The binder covers a patch of the ribosome maturation factor RimM from a Chloroflexota bacterium. Here a loop bearing tryptophan, leucine and arginine lies between basic strand residues and an acidic helix.

Target sequence: MEDDFLIVGRVLAPWGLRGDLKSEVITDFPQRFAPNSKVYIDGIAMTIERSRFQKGNVILKLAGIDSIEQVEPLRNKYLKVPQSEAIPLENDQYYHHQLIGLEVITSRGKQIGSIADILPTGSNDVYVVKGNGKEYLIPAINDVVVQIDLDKGIMIIEEIKDLL

Starting binder, a 78-residue minibinder: DEELYEELDDIYEELDDIDDELLEGGYKDKKAIKIGLKKYQIVYKKMDRVVIKITGGKYNPSPYSEIDTRIKKVKRLQ

Co-folded model of the target and the binder:
């Protein structure tokens, strides 16, 4: 029962008059709160109609919950997803917050700087790496990014001549 | 009408901003607490005006209980 579910949030309070609620975010996967996603409260599936993030919380509108009175019984209840629907972060999938601040080191051991920003593009992200008064734009592609070690707080890149 | 609901969203965000200001001081900064309590009372009046406009005078006390709970919590921590 509880062994089959992961907690992804907790209902904190009603928001407004039309059934919106504020929930704590307990997952590093914000797409769990995307519209049309399902979450479970007390084992009951609830479809998310809309969501928006606000200061580390999420404001949710759940299908069928249309008033403050319907939200009040949900206060302090956990939002859960089945483990079978959990999305593991594996094989080069990382959230931006996991990458900001990583130390960038070349495959030959040279420290380049730290990731300060990530610029999304249509095909791949670009890491903005700042160090020693310089700024580098590192494309997030397999030929360039060799390894990401979140436990050590580092990203290893290939020393490609025109990149640096 | 959607403008009134947007205004209500802003009021809820203002409540969260006041909460954050008090949290920064660990609920121990007496000057910040006094200011925060005044801000909660101002937000209460704003919410009351907006809620009356939305509901046509059909009062719903649940939005006010969120502010009342915050005020009681802060007063107990003094």
């Amino acid at each position: 029962m509880e062994d089959d579910f992961l907690i992804v949030g907790r209902v904190l309070a009603p928001w407004g008059l039309r059934g919106d609620l504020k929930s704590e975010v307990i997952t590093d996967f914000p797409q769990r709160f995307a519209p049309n996603s399902k979450v479970y409260i007390d084992g009951i599936a609830m479809t998310i109609e809309r969501s928006r993030f606000q200061k580390g919380n999420v404001i949710l509108k759940l299908a069928g919950i249309d008033s403050i009175e319907q939200v009040e019984p949900l206060r302090n209840k956990y939002l859960k997803v089945p483990q079978s629907e959990a999305i593991p972060l594996e094989n080069d999938q990382y959230y931006h917050h996991q990458l900001i601040g990583l130390e960038v080191i070349t495959s030959r051991g040279k420290q380049i700087g730290s990731i300060a920003d990530i610029l999304p593009t249509g095909s791949n992200d670009v890491y903005v790496v700042k160090g020693n008064g310089k700024e580098y734009l590192i494309p997030a592609i397999n030929d360039v990014v060799v390894q990401i070690d979140l436990d050590k707080g580092i990203m290893i890149i290939e020393e490609i001549k025109d990149l640096l | 009408d959607e403008e009134l609901y947007e205004e209500l969203d802003d009021i809820y965000e203002e409540l969260d901003d006041i909460d954050d200001e008090l949290l920064e001081g660990g609920y121990k900064d007496k000057k910040a607490i006094k200011i925060g309590l005044k801000k909660y009372q101002i937000v209460y009046k704003k919410m009351d005006r907006v809620v009356i406009k939305i509901t046509g005078g059909k009062y719903n006390p649940s939005p006010y209980s969120e502010i009342d709970t915050r005020i009681k919590k802060v007063k107990r921590l003094q």

All structures and effects on binding are computed, not measured. Each mutant is compared with the parent sequence, the best design up to that point. Residues belong to the binder unless assigned to RimM.

## Position 13

Glu13, in helix 1, lies against RimM Trp15 and forms a salt bridge with RimM Arg52. What does p.Glu13Asp do?

Result: Predicted binding is greatly reduced. No reliable pose emerges to explain why, but keeping the charge is apparently not enough.

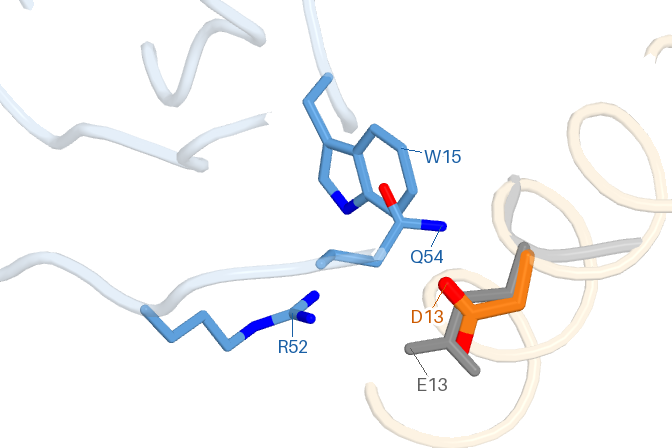
p.Glu13Asp on the parent's pose near RimM Trp15, Arg52 and Gln54, with the old side chain gray, the new orange and target residues blue. Here and below, any dashes link polar atoms that lie close in one sampled model; the discussion ignores those that don't recur across predictions.

## Position 40

Tyr40, in helix 2, has no lasting contact with RimM. Does p.Tyr40Leu matter?

Result: It is predicted to be strongly deleterious. The binder cannot be placed confidently, perhaps because the tyrosine supports its fold.

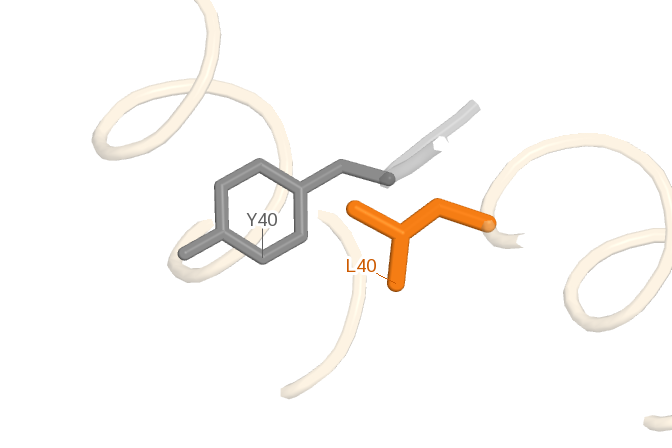
p.Tyr40Leu, with no RimM residue close enough to draw.

## Positions 2 and 63

Glu2, in helix 1, pairs with RimM Arg18, while Pro63, in helix 3, rests on RimM Leu17 and Ile68. How do p.Glu2Ala and p.Pro63Arg fare together?

Result: The mutant scores far below the parent, with no dependable pose. Losing a salt bridge or placing charge against hydrophobic residues could each be responsible.

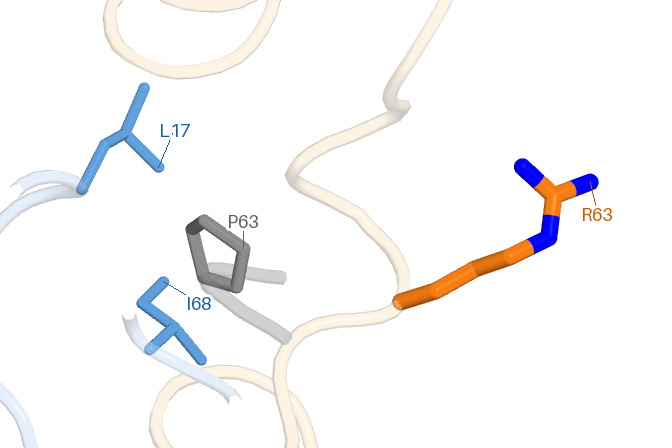
p.Pro63Arg on the parent's pose, beside RimM Leu17 and Ile68.

## Position 5

Tyr5, in helix 1, packs against RimM Arg18. What follows from p.Tyr5Gln?

Result: It is predicted to weaken binding greatly, and the pose becomes uncertain. Glutamine may be a poor substitute for a flat ring against arginine.

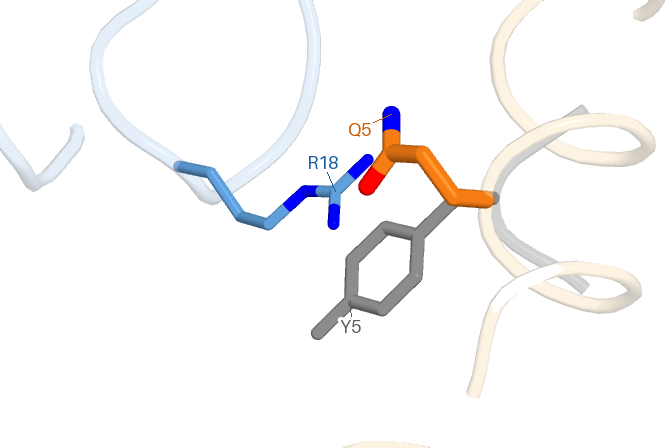
p.Tyr5Gln on the parent's pose, beside RimM Arg18.

## Positions 8 and 62

Leu8, in helix 1, covers RimM Gly16 and Leu17, and Ser62, in helix 3, meets RimM Ile68. What comes of p.Leu8Val with p.Ser62Leu?

Result: Predicted binding is greatly improved, and this mutant becomes the parent. Val8 keeps only RimM Leu17, while Leu62 spans RimM Ile68, Glu69 and Glu72. Asp9 switches its salt bridge from RimM Arg52 to Arg18. Leucine's wider coverage plausibly helps, though neither substitution is tested alone.

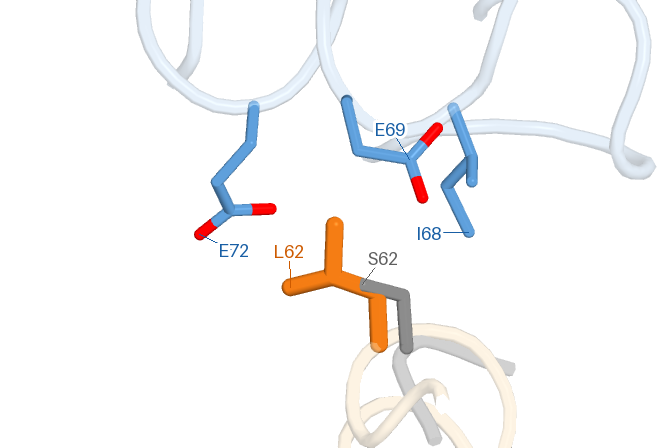
p.Ser62Leu beside RimM Ile68, Glu69 and Glu72.

## Positions 5 and 16

Tyr5 now contacts RimM Leu17 and Arg18. Asp16, in helix 1, hydrogen-bonds to RimM Trp15 and Gln54 and pairs with RimM Lys22. What about p.Tyr5Trp with p.Asp16Tyr?

Result: The pair is predicted to be strongly deleterious. Trp5 keeps the same partners, but Glu2 loses its salt bridge. Tyr16 packs against RimM Ala13, Trp15 and Lys22 and hydrogen-bonds to the RimM Pro14 backbone, which seemingly fails to replace the aspartate's interactions.

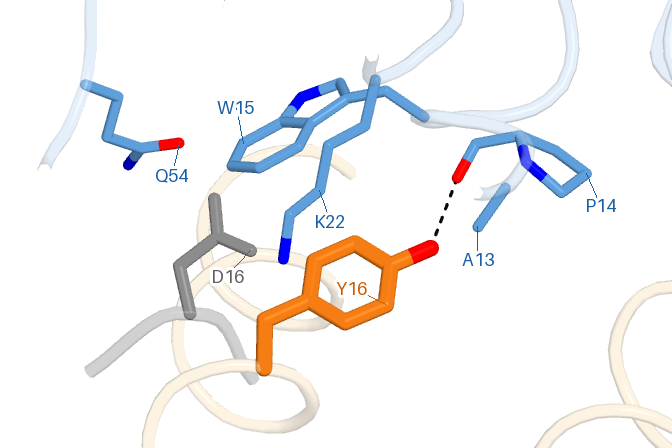
p.Asp16Tyr among RimM Ala13, Pro14, Trp15, Lys22 and Gln54.

## Position 16

Asp16 has the same three polar partners in the parent. How does p.Asp16Tyr fare alone?

Result: Predicted binding is reduced. Tyr16 sits as before, and Asp9 and Glu13 also lose their salt bridges. The site probably prefers a small acid that complements RimM Lys22. The milder loss suggests that Trp5 added to the previous penalty.

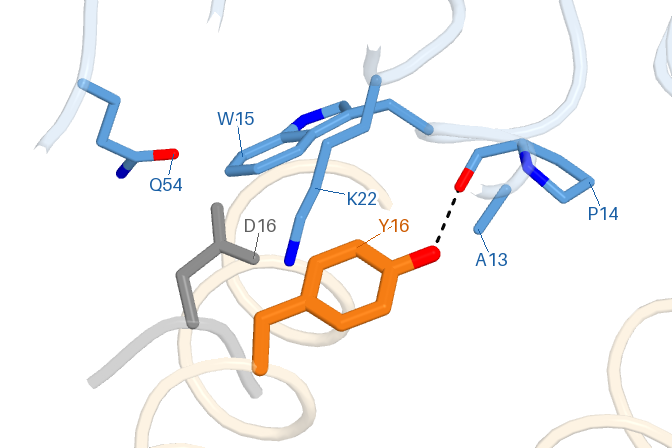
p.Asp16Tyr as a single substitution, with RimM Ala13, Pro14, Trp15, Lys22 and Gln54.

## Positions 16 and 66

Asp16 holds its polar network. Glu66, in helix 3, touches RimM Pro14 and pairs with RimM Arg75, but lies near the like-charged RimM Glu72. What happens with p.Asp16Ala and p.Glu66Tyr?

Result: This mutant scores far below the parent. Ala16 merely packs on RimM Trp15. Tyr66 contacts RimM Ala13, Pro14 and Arg75 and hydrogen-bonds to RimM Glu72. Losing two salt bridges probably outweighs the relief from repulsion.

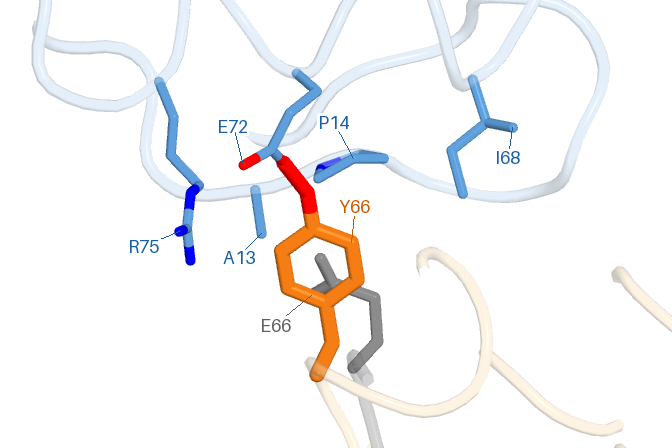
p.Glu66Tyr among RimM Ala13, Pro14, Ile68, Glu72 and Arg75.

## Positions 13 and 74

Glu13 still meets RimM Trp15 and Arg52, whereas Val74, in helix 3, has no steady partner on RimM. What is the effect of p.Glu13Ser with p.Val74Leu?

Result: The pair is predicted to be beneficial, and both substitutions are carried forward. Ser13 only grazes RimM Trp15, and Leu74 stays off the interface. The contacts do not explain the gain, but the salt bridge to RimM Arg52 appears dispensable here.

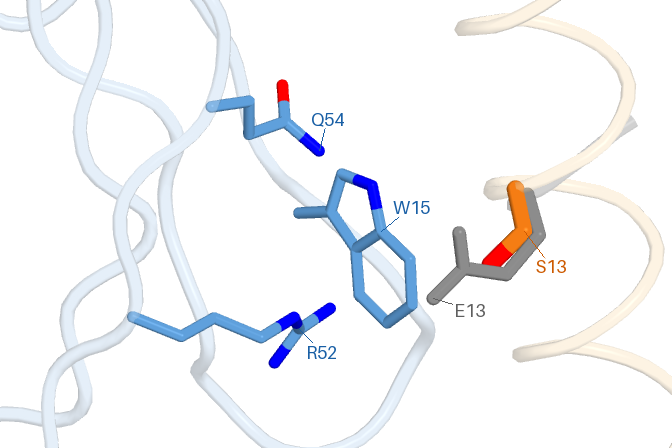
p.Glu13Ser near RimM Trp15, Arg52 and Gln54.

## Positions 13 and 66

Ser13 brushes RimM Trp15, and Glu66 pairs with RimM Arg75 beside Glu72. Where do p.Ser13Glu and p.Glu66Gly lead?

Result: Predicted binding is sharply reduced. The pose shifts, Glu13 packs on RimM Trp15 without regaining its salt bridge, and Gly66 makes no stable contact. Glycine removes a charge pair and may loosen the helix, though its share of the loss is unknown.

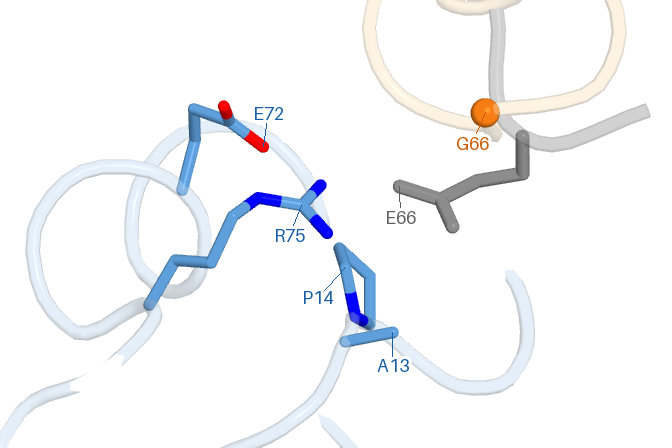
p.Glu66Gly near RimM Ala13, Pro14, Glu72 and Arg75.

## Positions 9 and 24

In helix 1, Asp9 lies against RimM Trp15 and pairs with RimM Arg18, while Glu24 just reaches RimM Lys55. How do p.Asp9Ser and p.Glu24Trp compare?

Result: Together they are predicted to weaken binding greatly. Ser9 keeps the packing but loses the salt bridge, and Trp24 finds no regular partner. The missing charge pair is a plausible cause, though it is not isolated.

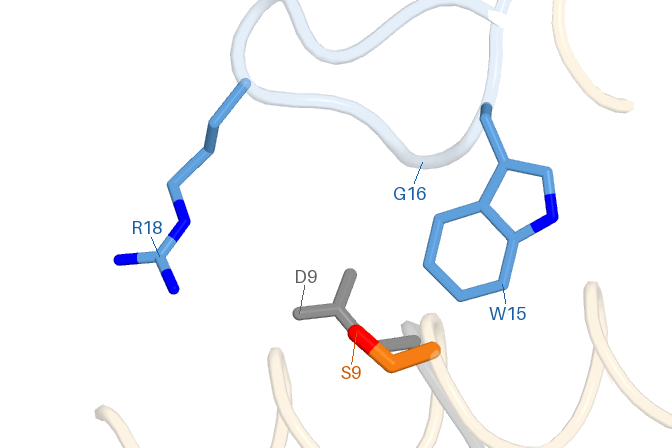
p.Asp9Ser beside RimM Trp15, Gly16 and Arg18.

## Position 2

Glu2 forms a salt bridge with RimM Arg18. What does p.Glu2Tyr bring?

Result: The mutant scores far below the parent and has no trustworthy pose. Together with the earlier mutant carrying Ala2, this suggests that the negative charge matters.

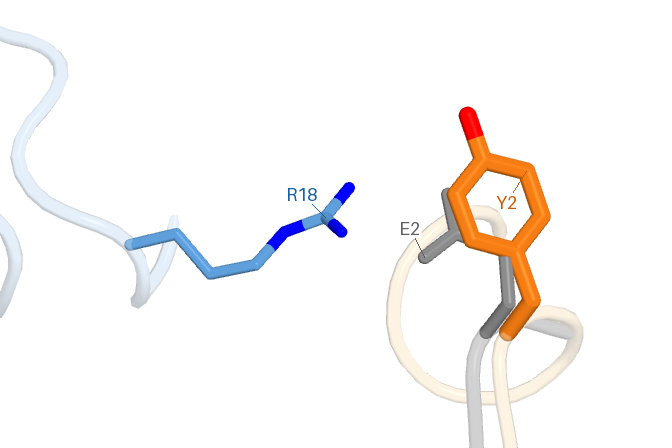
p.Glu2Tyr on the parent's pose, beside RimM Arg18.

## Position 63

Pro63 now rests on RimM Leu17 alone. Does p.Pro63Val make a difference?

Result: Predicted binding is essentially unchanged, and the parent stays. Val63 makes the same contact, probably offering a similar amount of nonpolar surface.

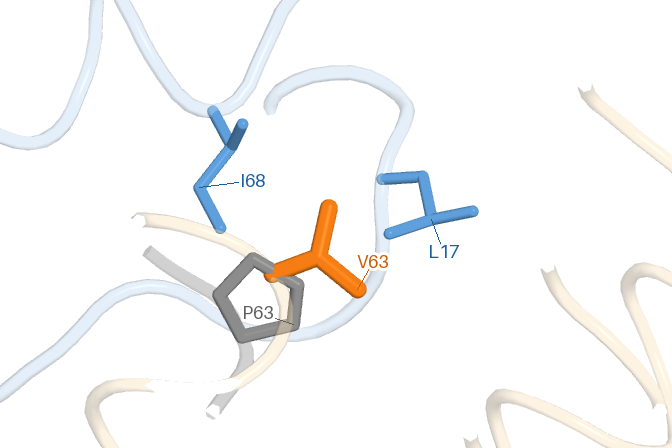
p.Pro63Val beside RimM Leu17 and Ile68.

## Position 63 again

Pro63 remains against RimM Leu17. How does p.Pro63Met fare?

Result: It is predicted to strengthen binding, and the mutant becomes the parent. Met63 gains no new partner, but its longer, flexible side chain may fit that leucine better than proline or valine does.

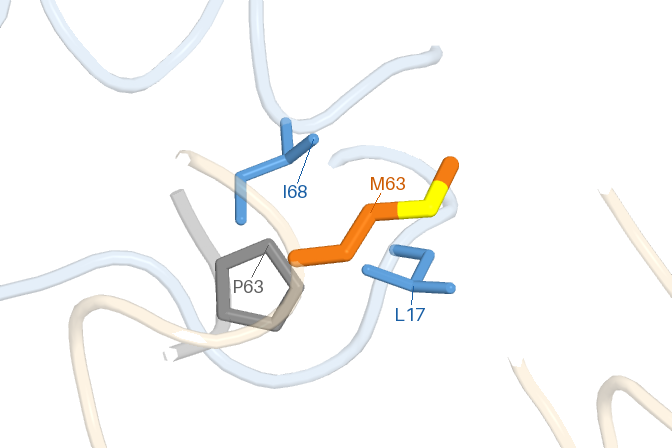
p.Pro63Met beside RimM Leu17 and Ile68.

## Positions 62 and 63

Leu62 packs against RimM Glu69 and Glu72, and Met63 against RimM Leu17. What follows from p.Leu62Lys with p.Met63Tyr?

Result: The combination is predicted to be deleterious. Tyr63 reaches RimM Leu17 and Ile68, but Lys62 only skims RimM Ile68 and Glu69, forming no salt bridge. Either lost leucine packing or an ill-fitting ring could account for this.

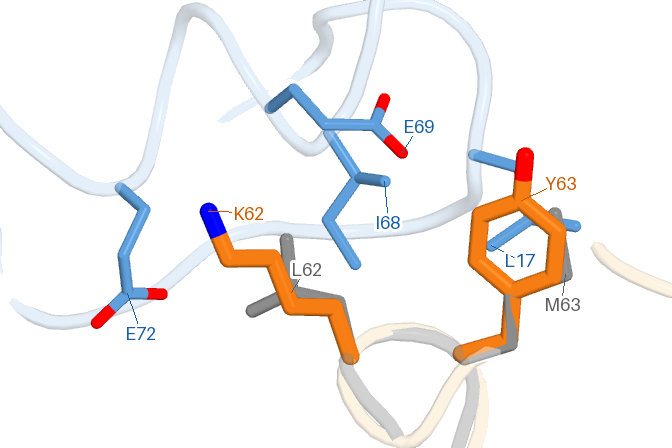
p.Leu62Lys and p.Met63Tyr near RimM Leu17, Ile68, Glu69 and Glu72.

## What RimM asks of a binder

The best design carries p.Leu8Val, p.Glu13Ser, p.Ser62Leu, p.Pro63Met and p.Val74Leu. It scores far above the start, and its interface is predicted with confidence.

Final sequence: DEELYEEVDDIYSELDDIDDELLEGGYKDKKAIKIGLKKYQIVYKKMDRVVIKITGGKYNPLMYSEIDTRIKKLKRLQ

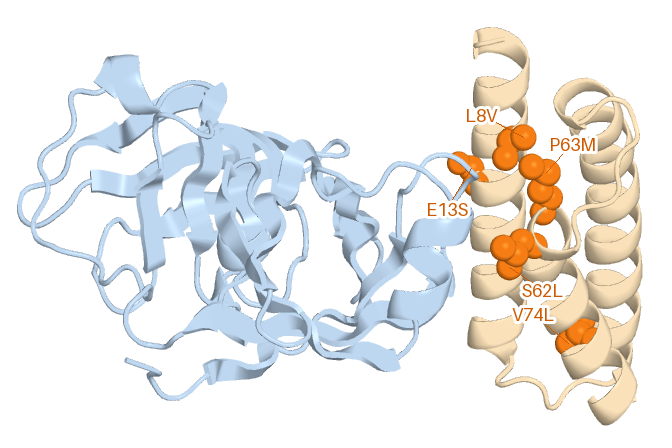
The final complex, with RimM pale blue, the binder pale orange and side chains that differ from the start as orange spheres.

The predictions favor acids facing RimM's basic residues: Glu2 and Asp9 for Arg18, Asp16 for Lys22, and Glu66 for Arg75. They also favor close packing on its loop, with Tyr5, Val8 and Met63 around RimM Leu17 and the unvaried Tyr12 over RimM Trp15 and Gly16. Leu62 covers the RimM helix, even though the residues there are acidic. Position 13 can be a serine with little contact.

The predictions argue against trading those four acids for neutral residues, even aromatic ones that touch more of the target, although only positions 2 and 16 are tested singly. They also disfavor aspartate at 13, glutamine or probably tryptophan at 5, and leucine in place of Tyr40, which seems to matter from outside the interface.